# Fitting a minibinder to a Helicobacter anseris HTH crp-type protein

The site on the HTH crp-type domain-containing protein of Helicobacter anseris posed a problem of mixed chemistry. Along one long helix and its neighbours, leucines and isoleucines lay interspersed with threonines, serines and amides, so a binder had to cover hydrophobic surface without leaving buried polar groups short of partners.

Target sequence: MNSNRGLEMHSFIAHWIDSLMLKDLDLKQHILKALVNKNFINKERLYIDTQMCKGLLFILDGKARIFSLSKQGREIDLFYLDAGECCILSANCVYNSVEMDIILEFMQDTKTAILPSSILHILKDNIIFQNFLTHLLTKRLSQTITTLNITNFKSLSYKFSQFALKNMQNNSLYITHQELSNHLGSTRESLTRLLKKLEKQGIVKNLRKEIKIQDIDALKNLN

Starting minibinder, 86 residues: DDEEEEEELIRLIEELKDDMKELRNTVYEDPEDQIKDFYKILRVMVELEEFEDFEFDDDFRKLFKAFLKFLRDFLNFLLFDFGDDD

Predicted starting complex, target first:
């Protein structure tokens, strides 16, 4: 009787366990026995906030993507996992963290190993494991921020530009400053200051209940 | 005013990116130093969340709040045993 689970330990995960430099051989064996091997097929999806409270999921062979759904139903890819990588979000219950509307989808047939939450509690005081977790968390947060374009925060001038390009008729917006500020999520005072600035730059002309676009190319380049 | 608010938001985002890069590139030997650097990141994320004219779309705002909560819970995991009678 052959069990691939008991005899086939992926060399990557064995190397990772060795890197923790555990001196207690009984502990090392406990961790090896506690690992859960699980295979997923291409396009299989796991809903992290409803289906995953398992532990750290390592990709042994294959590929996955982590994404969220926008209000419009678009898929927003946050990051990808290749062989040798780990998903920290699959351990949500260990951190008592819930309510991420995030989906893990396998992009090919994928072999995984899962380090159960009970083991995470045992390892939490190991400084090498702490470094691993913090580097992983900050890496994933950085990738997410980059994808969501947080480093390019959308200014009021950019929001005005996009609204105007979408809604102008005959190069004009027929709108009051109060109405426009409500659409853009700003105060009336902030919007009025912006529009006066743009008028000095020759980009718009402020009229009664109308904002005329004078320079469409400059409008398109507002940041 | 708008220019001051925009500049402060950009500064906070760049500070967050720098703090994450520093932490990611550091191999800690002392857990206190690691926790201290996590508090830098957490502080900046809290300032970003409290920014009144936070004009990211709703999808971003929801994910940012979820990640902030995740970071707080992760830090608590590093600091506490499951002694829940405190």
């Amino acid at each position: 009787m052959n069990s691939n689970r008991g005899l086939e330990m992926h060399s990557f995960i064995a190397h990772w366990i060795d890197s923790l430099m555990l001196k207690d051989l009984d502990l090392k064996q406990h961790i090896l026995k506690a690992l859960v091997n699980k295979n997923f097929i291409n396009k299989e999806r796991l809903y992290i906030d409803t289906q995953m409270c398992k532990g750290l999921l390592f990709i042994l062979d294959g590929k996955a993507r982590i994404f969220s759904l926008s209000k419009q139903g678009r898929e927003i890819d946050l990051f990808y996992l290749d062989a040798g990588e780990c998903c920290i979000l699959s351990a949500n219950c260990v951190y008592n963290s819930v309510e991420m509307d995030i989906i893990l989808e396998f992009m090919q047939d994928t072999k995984t190993a899962i380090l159960p939450s009970s083991i995470l509690h045992i390892l939490k005081d190991n400084i090498i494991f702490q470094n691993f977790l913090t580097h992983l968390l900050t890496k994933r947060l950085s990738q997410t921020i980059t994808t969501l374009n947080i480093t390019n925060f959308k200014s009021l001038s950019y929001k005005f530009s996009q609204f105007a390009l979408k809604n102008m008729q005959n190069n004009s917006l027929y709108i009051t400053h109060q109405e426009l500020s409500n659409h853009l999520g700003s105060t009336r005072e902030s919007l009025t200051r912006l529009l006066k600035k743009l008028e000095k730059q020759g980009i718009v002309k402020n009229l009664r209940k109308e904002i005329k676009i004078q320079d469409i190319d400059a409008l398109k380049n507002l940041n | 005013d708008d220019e001051e608010e925009e500049e402060e938001l950009i500064r906070l985002i760049e500070e967050l990116k720098d703090d994450m890069k520093e932490l990611r590139n550091t191999v800690y030997e002392d857990p206190e130093d690691q926790i201290k650097d996590f508090y830098k990141i957490l502080r900046v994320m809290v300032e970003l969340e409290e920014f009144e004219d936070f004009e990211f779309d709703d999808d971003f705002r929801k994910l940012f709040k979820a990640f902030l909560k995740f970071l707080r819970d992760f830090l608590n995991f590093l600091l506490f045993d499951f002694g829940d009678d405190d």

All structures and binding effects described here were computed, not measured. Each mutant was made from the running best, initially the starting design, and every change was to the binder.

## The first helix and the amino terminus

The Met20Leu mutant was expected to bind the target about as well as the running best. In the binder's first helix, Met20 lay against target Leu141, Ser142 and Ile145. Leucine kept the first two and exchanged Ile145 for Thr138, apparently an even trade along the same target helix. Methionine stayed.

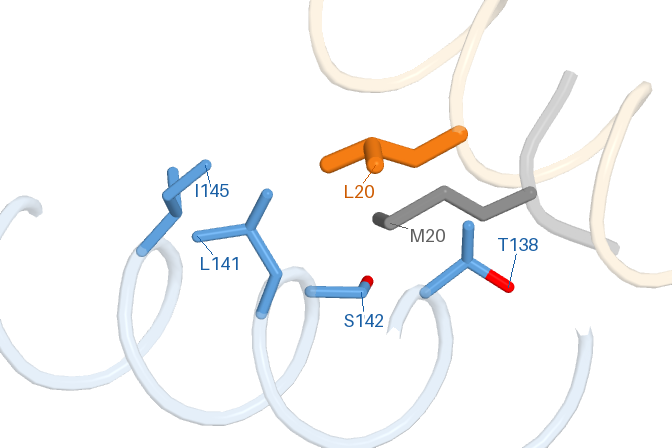
Met20Leu beside target Thr138, Leu141, Ser142 and Ile145, with the old side chain gray, the new one orange and target residues blue. Throughout, dashed lines are the polar contacts of just the one model drawn; the description keeps to bonds found in a majority of the models.

The mutant combining Asp1Glu and Glu6His was likely to bind about as avidly as the running best. Neither acid at the binder's tip found a steady partner. Glu6 had only grazed target Ser155 and Asn223, whereas histidine rested on Lys154; elsewhere, binder Asp73 drew away from target Ser97. Neither change was kept.

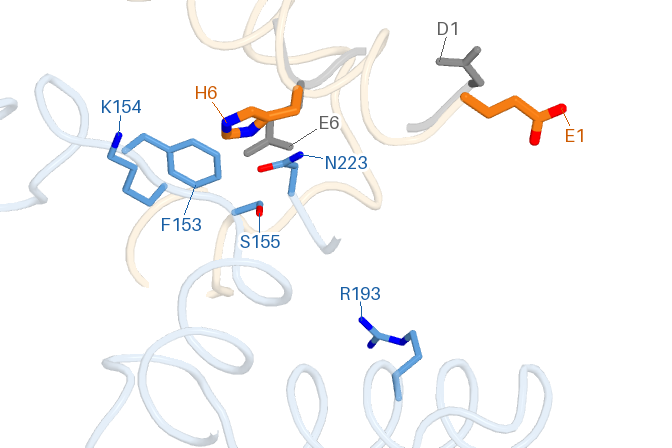
Glu6His and Asp1Glu, shown with target Phe153, Lys154, Ser155, Arg193 and Asn223.

## The target's strands and long helix

In the presence of Leu63Ile, modelled binding appeared enhanced. From the binder's third helix, Leu63 touched target Ser68, Leu78, Ile102 and Leu148, where the strands met the long helix. Isoleucine reached Ile76 in place of Ile102 and kept the rest. The two side chains are the same size, so branching nearer the backbone probably suited the shape of this patch. This mutant became the running best.

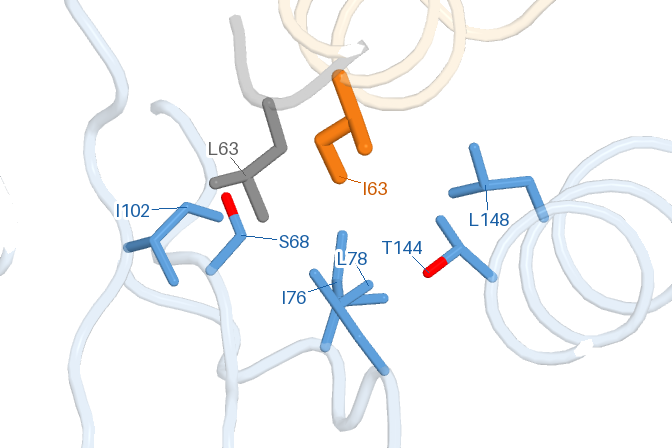
Leu63Ile among target Ser68, Ile76, Leu78, Ile102 and Leu148.

Met20Leu, tried again with Ile63 in place, was a probable wash in the prediction. Methionine here contacted target Leu141 and Ser142, and leucine added Thr138. Either hydrophobic side chain seemed to cover this stretch adequately, and the change was dropped.

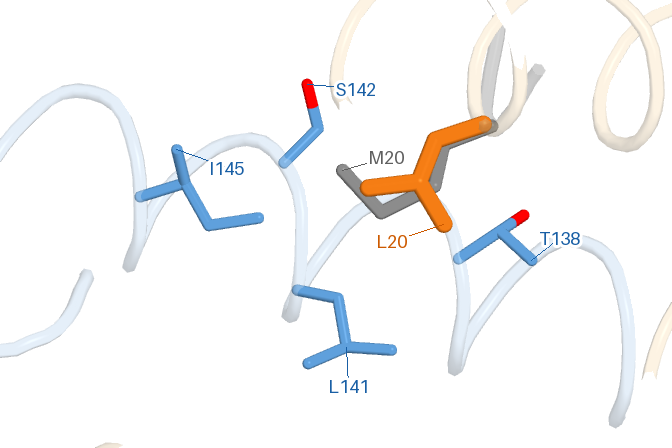
Met20Leu with target Thr138, Leu141, Ser142 and Ile145.

## Around target Tyr95

With Lys69Leu, the binder was predicted to grip the target about the same. Lys69, in the third helix, only brushed target Ser97 and Val98, and leucine merely skimmed Ser97, probably burying too little to matter. Hydrogen bonds appeared from binder Arg24 to target Ser142 and from binder Asp73 to the target Ser97 backbone, without evident benefit. Lysine remained.

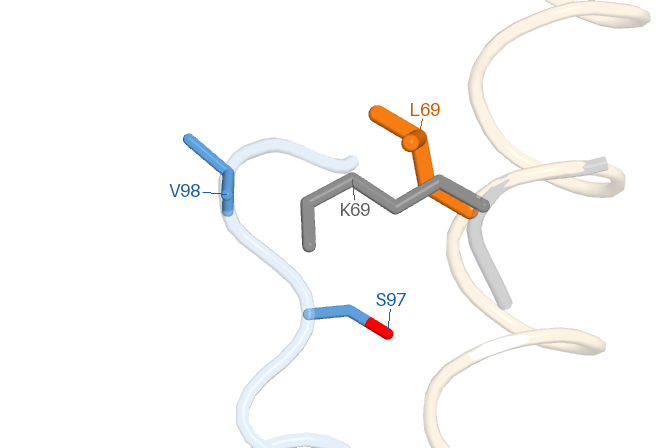
Lys69Leu next to target Ser97 and Val98.

After Phe77Tyr, affinity was expected to stay put. Near the end of the third helix, Phe77 nestled among target Val94, Tyr95, His121 and Lys124, its backbone hydrogen-bonded to Lys124. Tyrosine preserved all of this except the His121 contact and added a hydrogen bond to the target Leu120 backbone. That bond may only have repaid the cost of stripping water from the hydroxyl. Phenylalanine was retained.

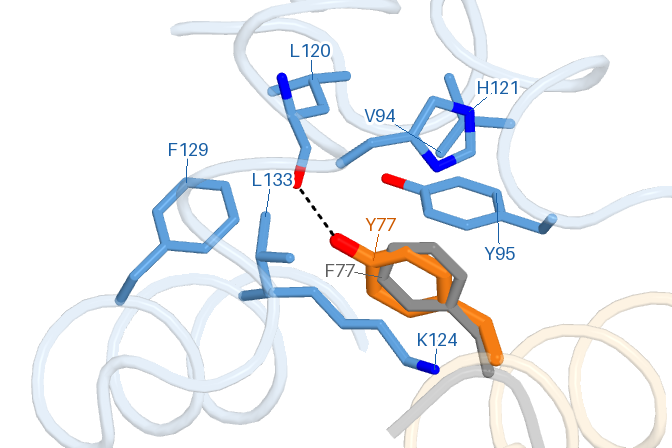
Phe77Tyr among target Val94, Tyr95, Leu120, His121 and Lys124.

## Along the target's long helix

The Leu23Met mutant was predicted to bind more tightly than the running best. Leu23, late in the first helix, leaned on target Thr134 and Thr138. Methionine kept Thr138, and its backbone made a hydrogen bond to target His135. Meanwhile binder Gln34 gave up packing against target Thr134 and hydrogen-bonded to Gln130. The flexible, unbranched side chain may have let the neighbouring polar groups settle better. Met23 was carried forward with Ile63.

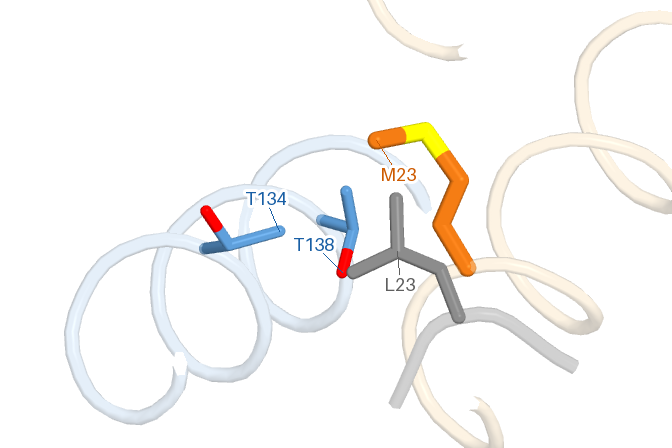
Leu23Met beside target Thr134 and Thr138.

The Phe67Met mutant was likely to bind about as well as the running best. From the middle of the third helix, the ring spanned target Leu78, Leu89, Met100, Leu141 and Thr144. Methionine confined itself to the long helix, at Leu141, Thr144 and Ile145. Binder Arg24 gained a hydrogen bond to target Ser142, and binder Gln34 regained target Thr134, which perhaps offset the narrower reach. The change was not adopted.

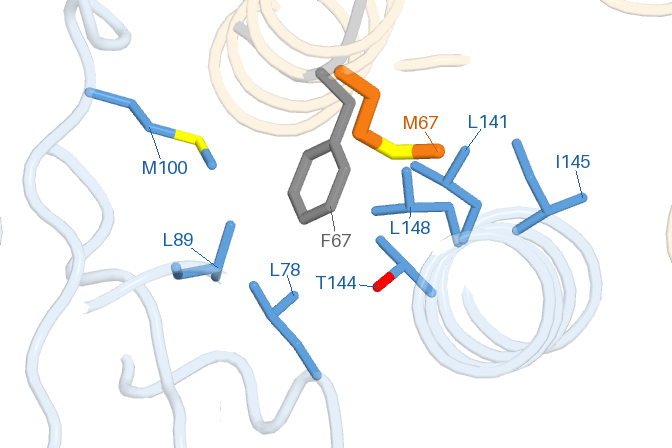
Phe67Met among target Leu78, Leu89, Met100, Leu141, Thr144 and Ile145.

## The chain ends and the third helix's aromatic face

In the presence of Asp2Arg, computed binding appeared unaffected. Neither residue, at the start of the first helix, held a steady target contact in this comparison, which probably explained the indifference to reversing the charge. Aspartate stayed.

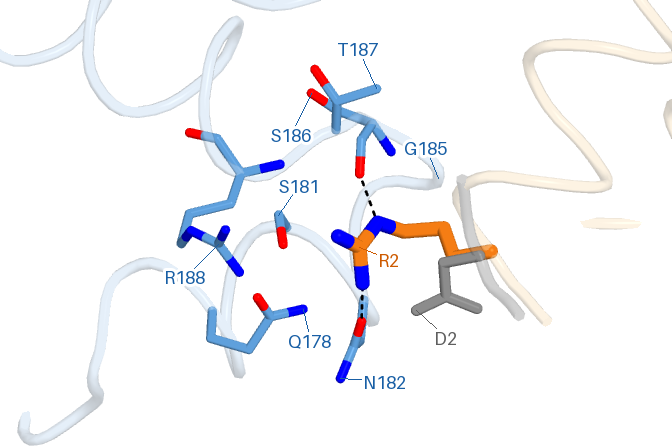
Asp2Arg, with the old binder laid onto the new pose, shown with target Gln178, Ser181, Asn182, Thr187 and Arg188.

Phe60Thr together with Phe77Val was a probable impairment to predicted binding. Early in the third helix, threonine still touched target Leu148, as Phe60 had. At the other end, valine kept only target Tyr95, losing Val94, His121 and Lys124 along with the backbone hydrogen bond. Binder Phe64 also parted from target Ile145. Valine looked too short to fill the ring's place, but neither change was tested alone, so the loss could not be assigned. Both were discarded.

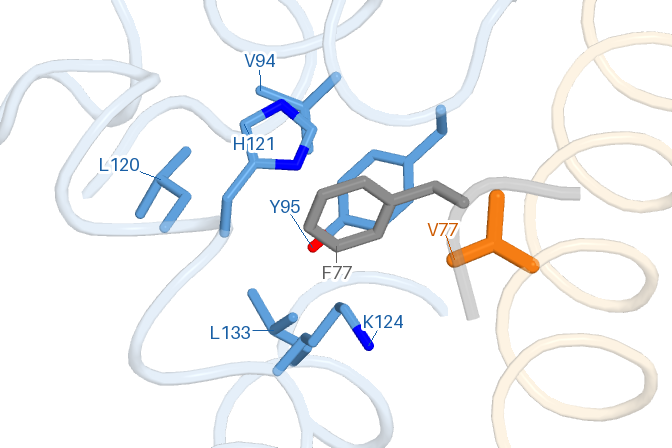
Phe77Val with target Val94, Tyr95, His121 and Lys124.

With Asp53Arg and Phe74Leu, the binder was predicted to grip the target worse. Loop position 53 had no steady partner before or after. Phe74, in the third helix, bridged target Tyr95, Leu133 and Leu137, whereas leucine reached only Leu137. The hydrogen bond from binder Gln34 to target Gln130 also vanished, and new contacts from binder Glu6 and Phe56 to target Ser155 and Phe153, respectively, did not compensate. A gap left by the ring was a plausible cause, though the charge reversal could have contributed. Neither change went forward.

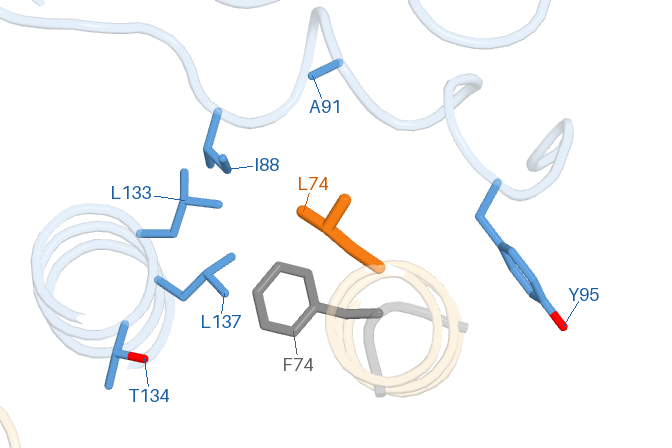
Phe74Leu among target Ile88, Tyr95, Leu133 and Leu137.

After Phe82Leu, affinity was expected to hold level. In the binder's tail, neither side chain engaged the target steadily, so this ring apparently had little to lose. Binder Gln34 again settled against target Thr134, and the running best stood.

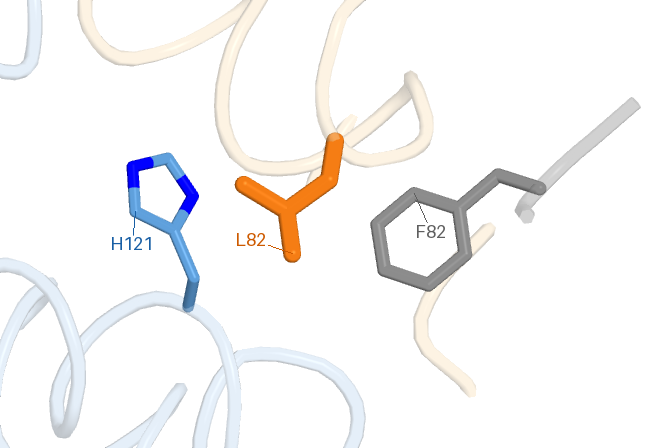
Phe82Leu, with the old binder laid onto the new pose, shown with target His121.

## The long helix and its flanks

The mutant carrying Arg24Gln and Leu79Phe was expected to bind more tightly than the running best. At the end of the first helix, Arg24 lay against target Lys139. Glutamine kept that contact, added Thr138 and hydrogen-bonded to the Thr138 backbone. In the third helix, Leu79 had no steady partner, and phenylalanine only grazed target Gln130. A neutral amide would plausibly suit a spot beside lysine better than another positive charge, but no mutant separated the two changes. Both entered the running best.

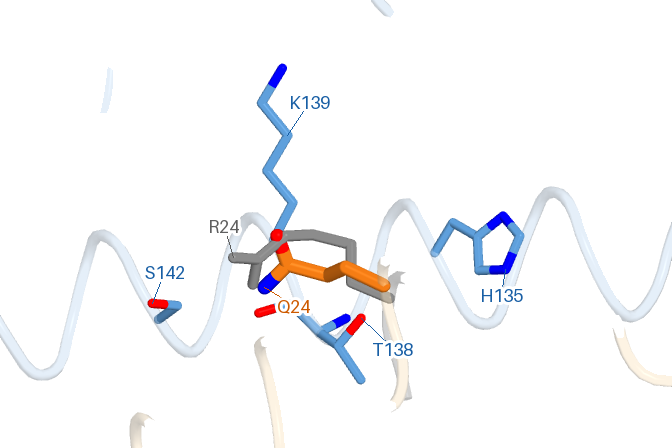
Arg24Gln beside target His135, Thr138, Lys139 and Ser142.

The Leu71Val mutant was likely to bind about as avidly as the running best. Leu71, in the third helix, scarcely reached target Leu137, while valine sat against it. Elsewhere, binder Asp2 lost its packing with target Arg193, and binder Lys69 with target Val98. These small shifts may have cancelled, and leucine stayed.

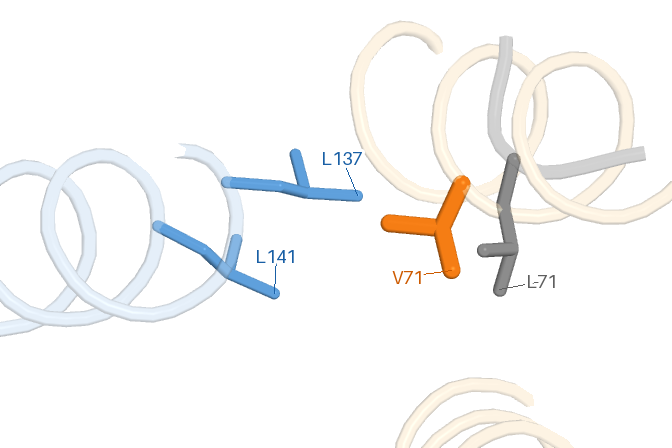
Leu71Val with target Leu137 and Leu141.

In the presence of Lys17Leu, modelled binding appeared unchanged. Lys17, in the first helix, lay across target Ile145 and Thr146, and leucine covered Ser142 and Ile145. The lysine was probably contributing through its hydrocarbon stem, which leucine could roughly imitate. The change was set aside.

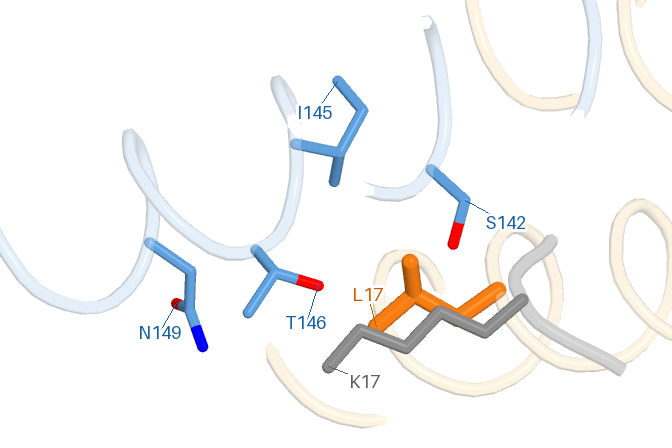
Lys17Leu beside target Ser142, Ile145, Thr146 and Asn149.

Leu16Met with Glu55Met was a probable wash for predicted binding. Either residue at position 16 of the first helix contacted target Ile145. In the loop before the third helix, Glu55 had hydrogen-bonded to target Thr187 and touched Ser190, but methionine held neither. Binder Phe56 picked up target Ser190 and binder Phe60 reached target Ile76, while binder Asp2 and Lys17 lost packing with target Arg193 and Ile145, respectively. The loop seemed able to rearrange around the loss, and neither change was kept.

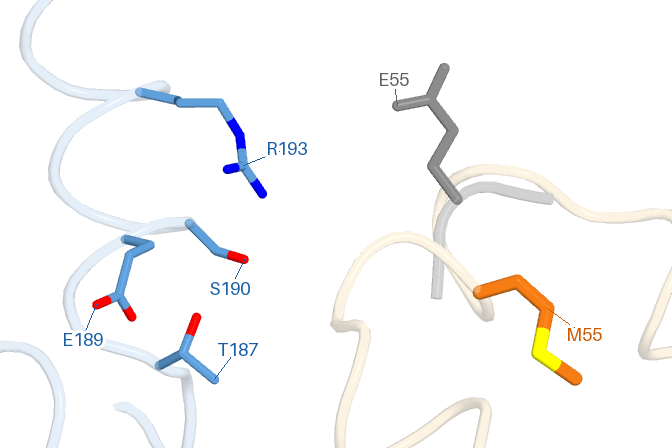
Glu55Met with target Thr187, Glu189, Ser190 and Arg193.

## The whole interface

The overall best design carried Leu23Met, Arg24Gln, Leu63Ile and Leu79Phe. It was predicted to bind far better than the starting design, and its interface was modelled with confidence.

Final sequence: DDEEEEEELIRLIEELKDDMKEMQNTVYEDPEDQIKDFYKILRVMVELEEFEDFEFDDDFRKIFKAFLKFLRDFLNFLFFDFGDDD

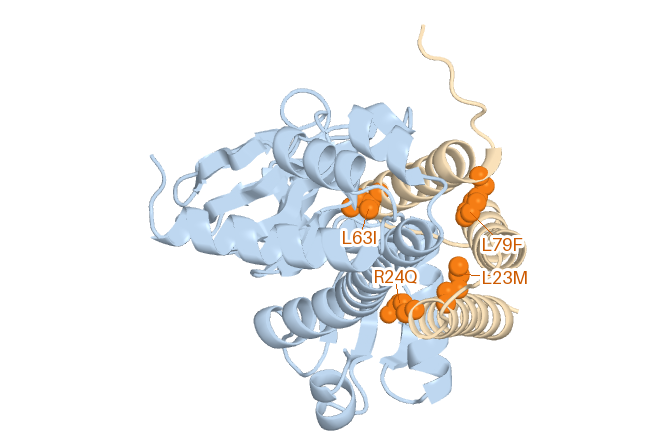
The final complex, with the target pale blue, the binder pale orange and the side chains that differ from the start as orange spheres.

The predictions favored a hydrophobic face on the binder's third helix. Isoleucine was preferred to leucine at position 63, against target Ile76, Leu78 and Leu148. Binder Phe67, Phe70, Phe74 and Phe77 covered the surface running from target Leu141 past Leu137 to Tyr95, though Phe70 was never varied. Methionine at 67 and tyrosine at 77 were tolerated.

On the binder's first helix, they favored methionine at 23 and accepted either leucine or methionine at 16 and 20. Neutral, hydrogen-bonding Gln24 beside target Thr138 and Lys139 was favored in company with binder Phe79.

The thing to avoid was shrinking the binder's rings at 60 and 77, or at 74, although that evidence came only from paired changes. Swapping lysine for leucine at 17 or 69, or altering the loosely engaged chain ends, brought no predicted gain.